How does a binder grip a surface that mixes greasy side chains, exposed backbone and acidic groups? That is the problem posed by this site on bacterial large ribosomal subunit protein uL23, approached here with a nanobody. All structures are computed, and every change in binding reflects how a structure prediction model rates that variant's interface, not a measurement.

Target: MIPQEIIIRPILTEKSTELEAVNNQYTFEVHRAANKIEIRKAVEMVFGVRVDKVRTMVMRGNLRRVGRFTGKTRQWKKAVVTLHSGDAIDLYGED

Starting nanobody: EVQLVESGGGLVQAGESLRLSCAASGSTEDIQSYGWYRQPPGKQREGVAAIFGNGFIIYAESVKGRFAISKANAKNTVYLQMNSLRPEDTAVYYCKVFKQGVTYWGQGTQVTVSS

A model of the two together, with the target as the first chain:
């Protein structure tokens, strides 16, 4: 898999924004077939950072409560990536 | 160390298009991302779009499908193509670069969309 296929999008919530500030941790939706090794390499290549740790979770349900998506369930994979001290990613989030 | 110059702003009517440009100069090696923020009148600055190494792109939900970010690597220039403009897109648009933990901002360019 190429890095663009592995990293689908950043997850930008109040919780994930706090994890960035406090723990240098960044949260992404990733391809369901991607393993931790592939995710680590993809993040390092795409963002030019060093990754200390990757945690993955398979999630159910909609990432956002928007309109008519209530009650629709979809499996997706979430990755929480911890960067080396001194490295950071700017995800161009809200203020 | 990094200097940013925006251009391409102006006054247009709803439904029209504009293309913003941001030329980066100085120490442009090892830039993680180029991107655009905007500040609507009387509101906080908000992220619009970003492009990273490898071509990974982020868009704000409000502009997805209408705006397209691209980069000319040889020119160290990033572009924002803004299509189907709406009055709510009226804002000062800022170029932003993130390099090795440091944020660099341009001076901004005004975009005004009339109905």
């Amino acid at each position: 898999m190429i890095p663009q296929e592995i990293i689908i999008r950043p997850i930008l919530t109040e919780k994930s924004t706090e994890l960035e500030a406090v723990n240098n941790q960044y949260t992404f939706e990733v391809h369901r077939a991607a393993n931790k090794i592939e995710i680590r390499k993809a993040v390092e290549m795409v963002f030019g950072v060093r990754v200390d740790k990757v945690r993955t979770m398979v999630m159910r349900g909609n990432l956002r409560r928007v309109g008519r998506f209530t009650g629709k369930t979809r499996q997706w994979k979430k990755a929480v990536v911890t960067l080396h001290s001194g490295d950071a990613i700017d995800l161009y989030g809200e203020d | 160390e990094v200097q940013l110059v925006e251009s391409g702003g102006g006054l247009v009517q709803a439904g029209e298009s504009l293309r913003l440009s941001c030329a980066a100069s100085g120490s442009t090696e090892d830039i993680q991302s180029y991107g655009w923020y905007r500040q609507p009148p009387g509101k906080q600055r908000e992220g619009v779009a970003a492009i990273f190494g490898n071509g990974f792109i982020i868009y704000a939900e409000s502009v997805k499908g209408r705006f397209a970010i691209s980069k000319a690597n040889a020119k160290n220039t990033v572009y924002l193509q803004m299509n189907s403009l709406r009055p709510e897109d009226t804002a000062v648009y800022y170029c932003k670069v993130f390099k090795q933990g440091v944020t660099y901002w341009g001076q901004g360019t005004q975009v005004t969309v009339s109905s």

Numbering runs sequentially along each chain, without an antibody scheme. Substitutions are always in the binder, and each step modifies the current lead, initially the starting nanobody.

## Step 1

Q: Would N54D+F56Y outcompete the current lead for the target?

A: No, it is predicted to lose badly. In CDR2, N54 touches target V46 and hydrogen-bonds through its backbone to Q4, while F56 lies against target I7, V46 and F47. The variant finds no reliable pose. Added polarity may suit this greasy patch poorly, but neither substitution can be blamed individually.

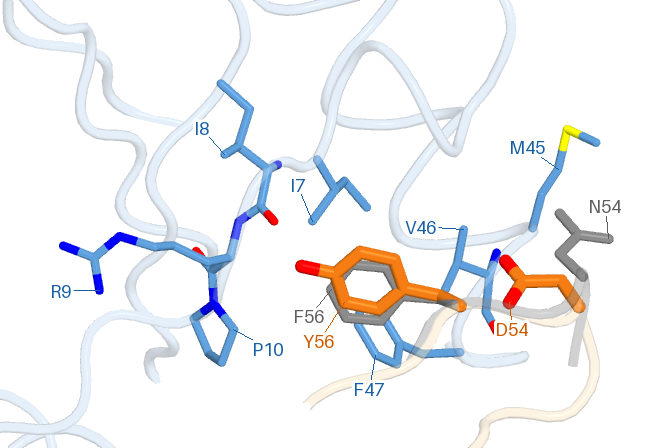
N54D+F56Y overlaid on the earlier pose near target I7, V46 and F47, with old side chains gray, new ones orange and target residues blue. Dashes in these pictures mark polar contacts in a single prediction; the text goes by what most predictions agree on, which may be fewer bonds.

## Step 2

Q: Would S33V disrupt binding?

A: Yes, severely, in the prediction. S33 in CDR1 nestles against target Y92 and hydrogen-bonds to it. Valine replaces the hydroxyl with branched hydrocarbon, which may explain why the model cannot settle on a complex.

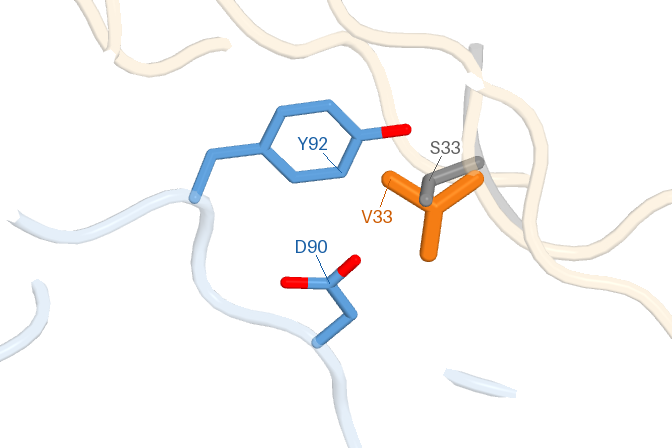
S33V overlaid on the earlier pose, beside target D90 and Y92.

## Step 3

Q: Is Y34V+F52M affinity-enhancing, affinity-reducing or affinity-neutral?

A: Strongly affinity-reducing, as computed. Y34 in CDR1 only grazes target Y92, whereas F52 in CDR2 rests on target F47. Both aromatic rings disappear, and placement becomes uncertain. Lost interface packing or lost loop support could be responsible.

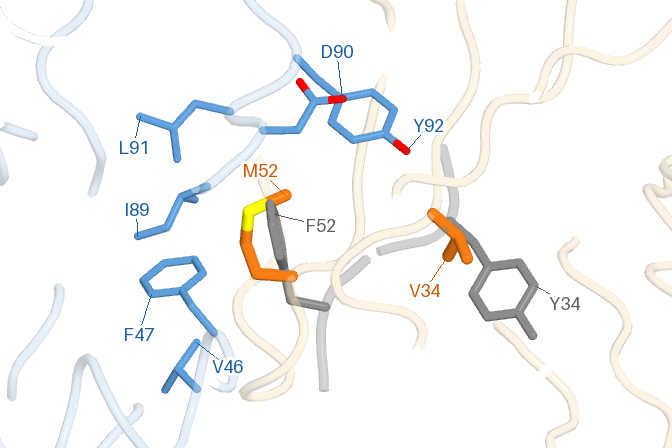
Y34V+F52M overlaid on the earlier pose, near target F47 and Y92.

## Step 4

Q: Does Q32V+V97W leave binding better or worse?

A: Much worse, the model predicts. Q32 in CDR1 hydrogen-bonds to the target backbone at F47, A88 and D90, which valine's side chain cannot do. V97 in CDR3 hardly reaches target Y92, and tryptophan adds considerable bulk. Either change could account for the unresolved pose.

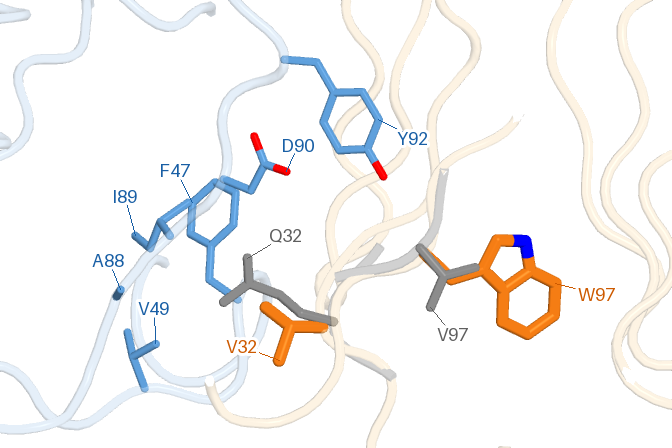
Q32V+V97W overlaid on the earlier pose, near target F47, A88, D90 and Y92.

## Step 5

Q: Would G53R outcompete the current lead?

A: Yes, it is predicted to. G53 in CDR2 merely brushes target V46. Arginine lies against target V46 and G48 and makes a backbone-to-backbone hydrogen bond with V46, while binder F52 gains contact with target Y92. No salt bridge appears, so the benefit probably comes from packing and loop positioning. G53R is carried forward.

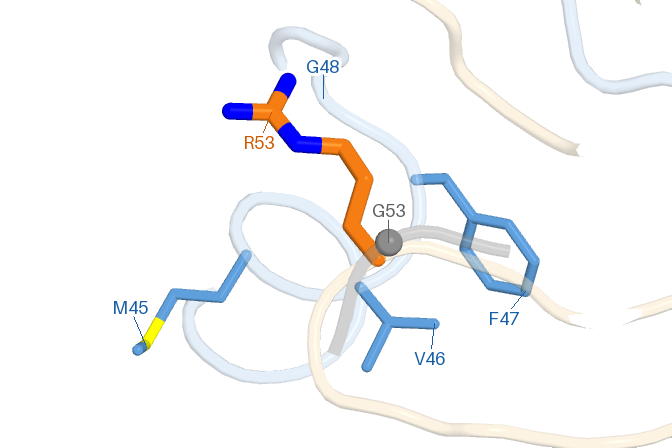
G53R beside target V46 and G48.

## Step 6

Q: Would F52I disrupt binding?

A: Yes, a large loss is predicted. Binder F52 now spans target F47, D90 and Y92. Isoleucine is also hydrophobic, yet yields no dependable pose, suggesting that the broad, flat ring matters.

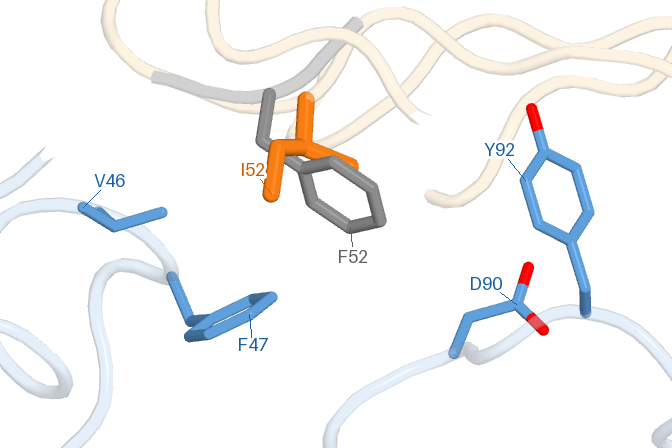
F52I among target F47, D90 and Y92.

## Step 7

Q: How should I58L be categorised for affinity?

A: As sharply affinity-reducing in the model. I58 in CDR2 contacts target P10. Leucine only moves a branch point, but the docking becomes doubtful. The contacts do not explain so large an effect.

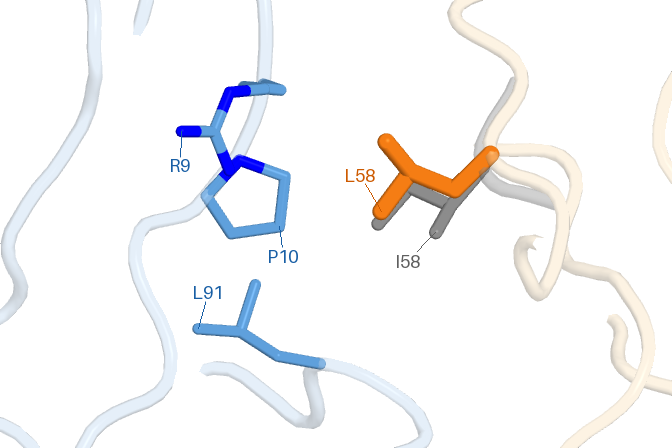
I58L overlaid on the earlier pose, near target P10 and L91.

## Step 8

Q: Is binding better or worse with A50V?

A: Far worse, by prediction. The methyl group of A50 in CDR2 sits against target Y92. Valine gives no convincing complex, plausibly because its extra bulk crowds the tyrosine.

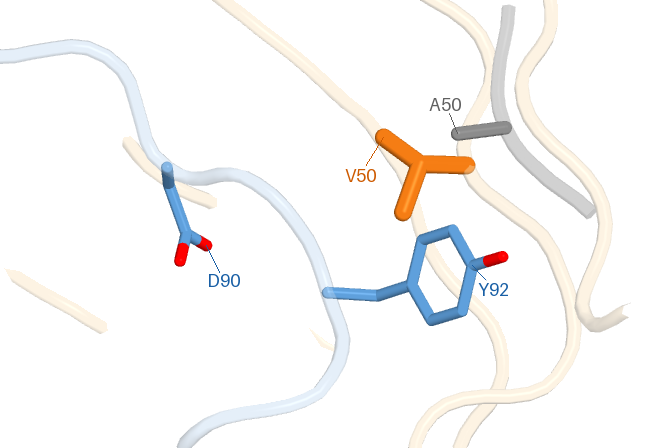
A50V beside target D90 and Y92.

## Step 9

Q: Would Q100G+G101R outcompete the current lead?

A: Yes, the model expects it would. Neither CDR3 position previously holds a lasting target contact, and G100 still has none. R101 now reaches target A88, and binder framework residue Y37 gains packing against target G93. Arginine may extend the interface while glycine lets the loop turn, but their contributions are not separated. Both are kept.

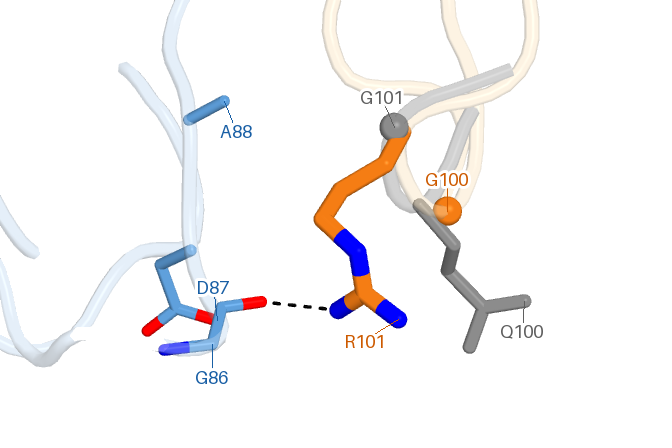
Q100G+G101R near target G86, D87 and A88.

## Step 10

Q: Would S33F+R101K disrupt binding?

A: Yes, heavily, as modelled. Phenylalanine puts a large ring where binder S33 hydrogen-bonds to target Y92, and lysine alters the side chain touching target A88 while keeping its charge. No credible pose emerges. Step 2 makes S33F a suspect, though R101K may contribute.

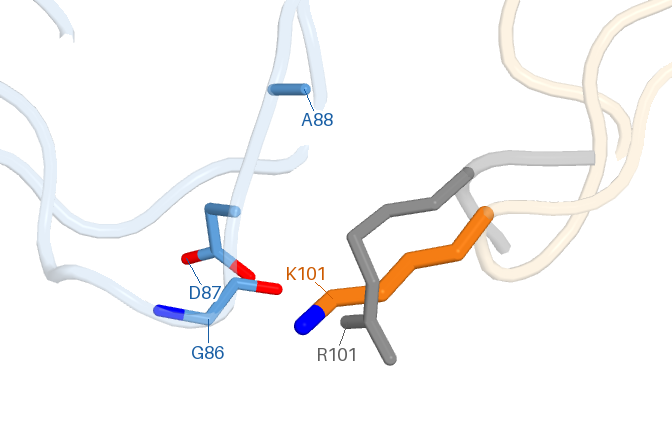
R101K overlaid on the earlier pose, near target D87 and A88.

## Step 11

Q: Is G35R affinity-enhancing, affinity-reducing or affinity-neutral?

A: Affinity-reducing, according to the prediction. G35 in CDR1 makes a backbone hydrogen bond to target Y92. Arginine instead forms a salt bridge with target D90, hydrogen-bonds to the backbone of D90 and L91, and touches G93. Binder F52 also gains contact with target D90 and L91. However, binder S33 and Y37 lose their hold on target Y92, which apparently outweighs the gains.

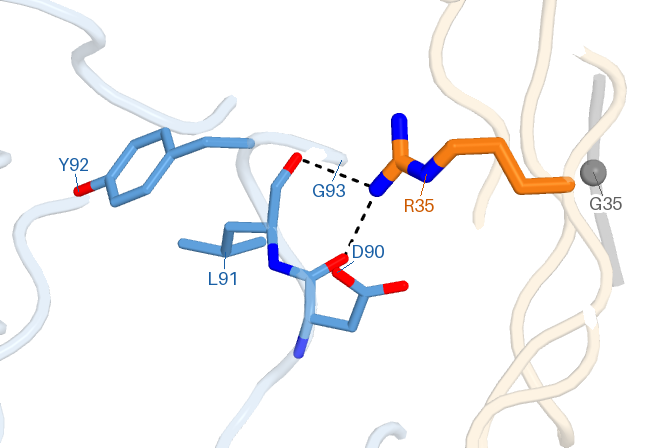
G35R among target D90, L91, Y92 and G93.

## Step 12

Q: Does R53G leave binding better or worse?

A: Predicted binding is much worse. Restoring glycine removes the side chain lying on target V46 and G48 and may loosen the backbone bond to V46. The pose becomes unreliable, although the starting design docks with glycine here, so the effect may depend on the altered CDR3.

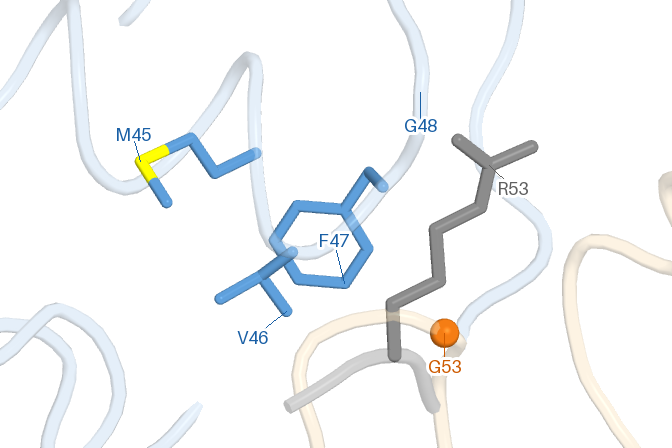
R53G overlaid on the earlier pose, beside target V46 and G48.

## Step 13

Q: Would G35L outcompete the current lead?

A: No, it is expected to fall far behind. Leucine adds bulk where the binder backbone meets target Y92, and no clear docking results. Together with G35R, this suggests there is little room for a side chain, though flexible arginine can reach a polar partner.

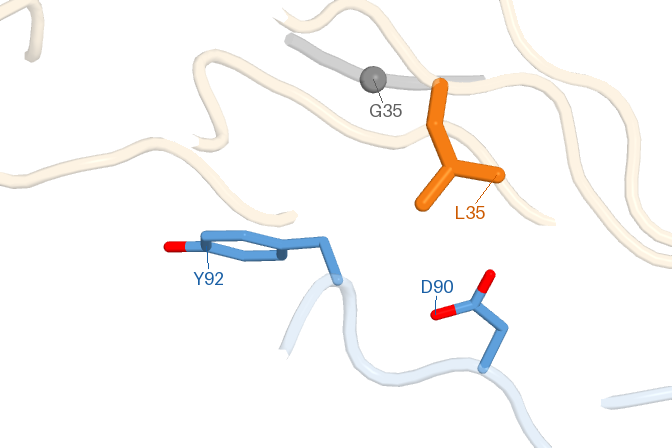
G35L beside target D90 and Y92.

## Step 14

Q: Would S33A+F56Y disrupt binding?

A: Yes, the computed loss is large. Alanine removes the hydroxyl beside target Y92, while tyrosine adds one to the ring lying on target I7, I8, V46 and F47. The model cannot place this variant with assurance, and either substitution could be the cause.

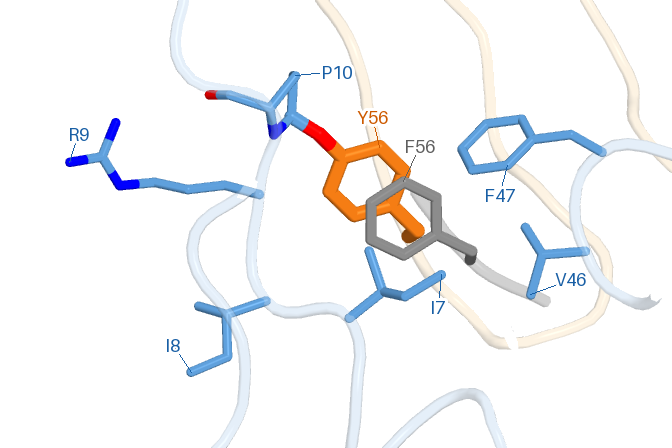
F56Y near target I7, I8, V46 and F47.

## Step 15

Q: How should N54D alone be categorised for affinity?

A: As strongly affinity-reducing in the prediction. Binder N54 bonds to target Q4 through its backbone, which aspartate shares, yet the pose becomes uncertain. A negative charge is probably costly beside nonpolar target P3, M45 and V46.

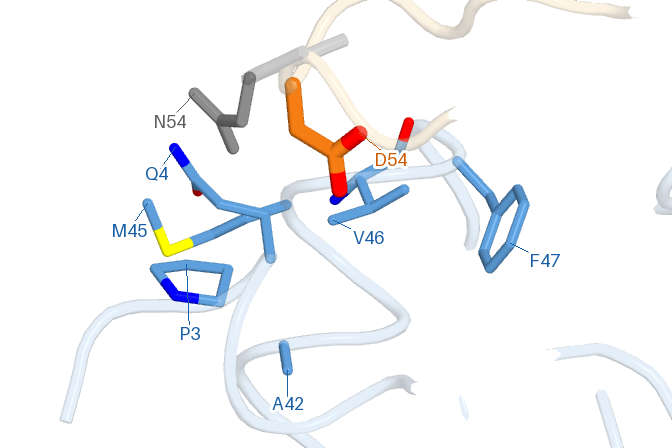
N54D overlaid on the earlier pose, near target P3, Q4, M45 and V46.

## Step 16

Q: Is binding better or worse with F98Y?

A: Far worse, as computed. F98 in CDR3 covers target A88, I89 and D90. Tyrosine leaves no trustworthy pose, perhaps because its hydroxyl lacks room or a hydrogen-bonding partner.

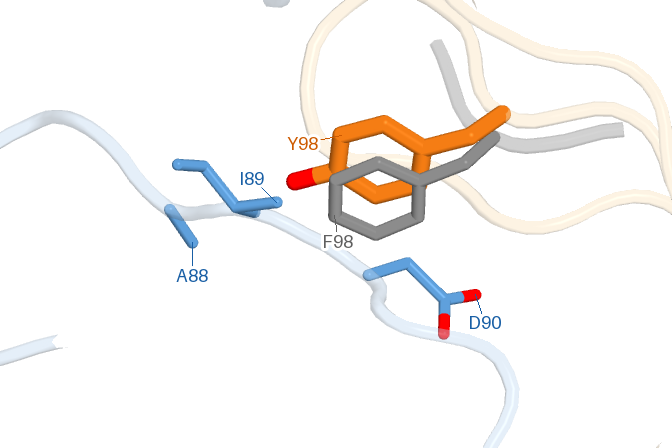
F98Y overlaid on the earlier pose, against target A88, I89 and D90.

## Step 17

Q: Would N54L outcompete the current lead?

A: Yes, by a wide predicted margin. Leucine keeps the backbone hydrogen bond to target Q4 and adds packing against P3, Q4 and M45. This helical patch seems to reward a nonpolar side chain, consistent with aspartate's poor showing. N54L joins the lead.

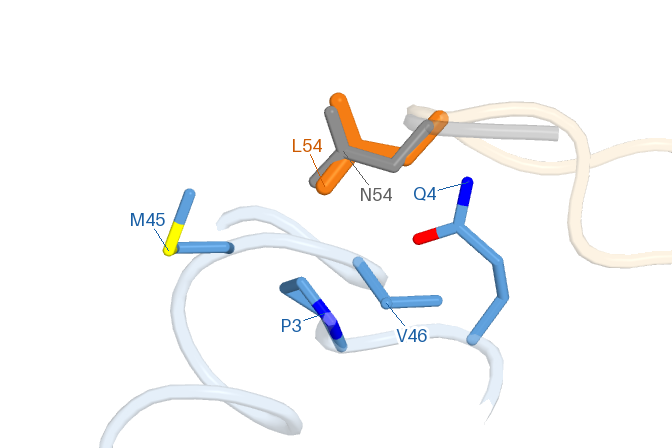
N54L against target P3, Q4 and M45.

## Step 18

Q: Would F52G disrupt binding?

A: Yes, drastically, the model predicts. Glycine removes the binder ring that bridges target F47 and Y92, and the docking is unresolved. As with isoleucine, the likely problem is lost aromatic packing.

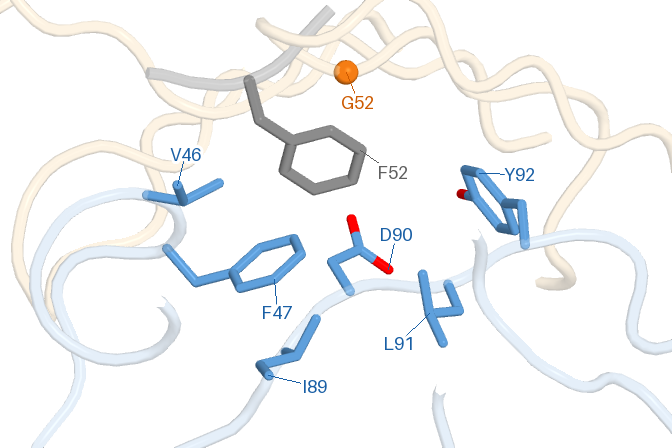
F52G near target F47 and Y92.

## What this target wants

The best design carries G53R+N54L+Q100G+G101R. Its interface is confidently modelled, and it is predicted to bind far better than the start.

Final nanobody: EVQLVESGGGLVQAGESLRLSCAASGSTEDIQSYGWYRQPPGKQREGVAAIFRLGFIIYAESVKGRFAISKANAKNTVYLQMNSLRPEDTAVYYCKVFKGRVTYWGQGTQVTVSS

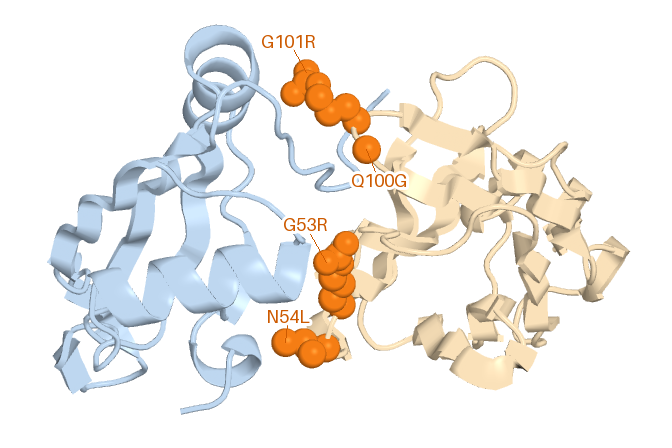
The final complex, with the target pale blue, the binder pale orange and side chains that differ from the start as orange spheres.

The predictions favor a snug enclosure for target Y92, with small binder residues S33, G35 and A50 alongside aromatic Y37 and F52. On the target's greasy patch, from P3 and I7 to M45, V46 and F47, they favor nonpolar L54 and F56, with R53 lying along V46 and G48. Binder I58 covers target P10 and L91, and F98 covers A88 through D90.

Polar contacts complete the modelled interface. Binder Q32 bonds to exposed target backbone, and R101, introduced with G100, bonds to the backbone of target D87. Binder K96 and framework R45 form salt bridges with target D90 and D95 respectively, although neither is tested by substitution.

The predictions argue against added bulk at binder positions 33, 35 and 50, losing the ring at 52, returning to glycine at 53, and negative charge at 54. Even the conservative I58L and F98Y fare badly, and a new salt bridge appears to be a poor trade if it loosens the grip on target Y92.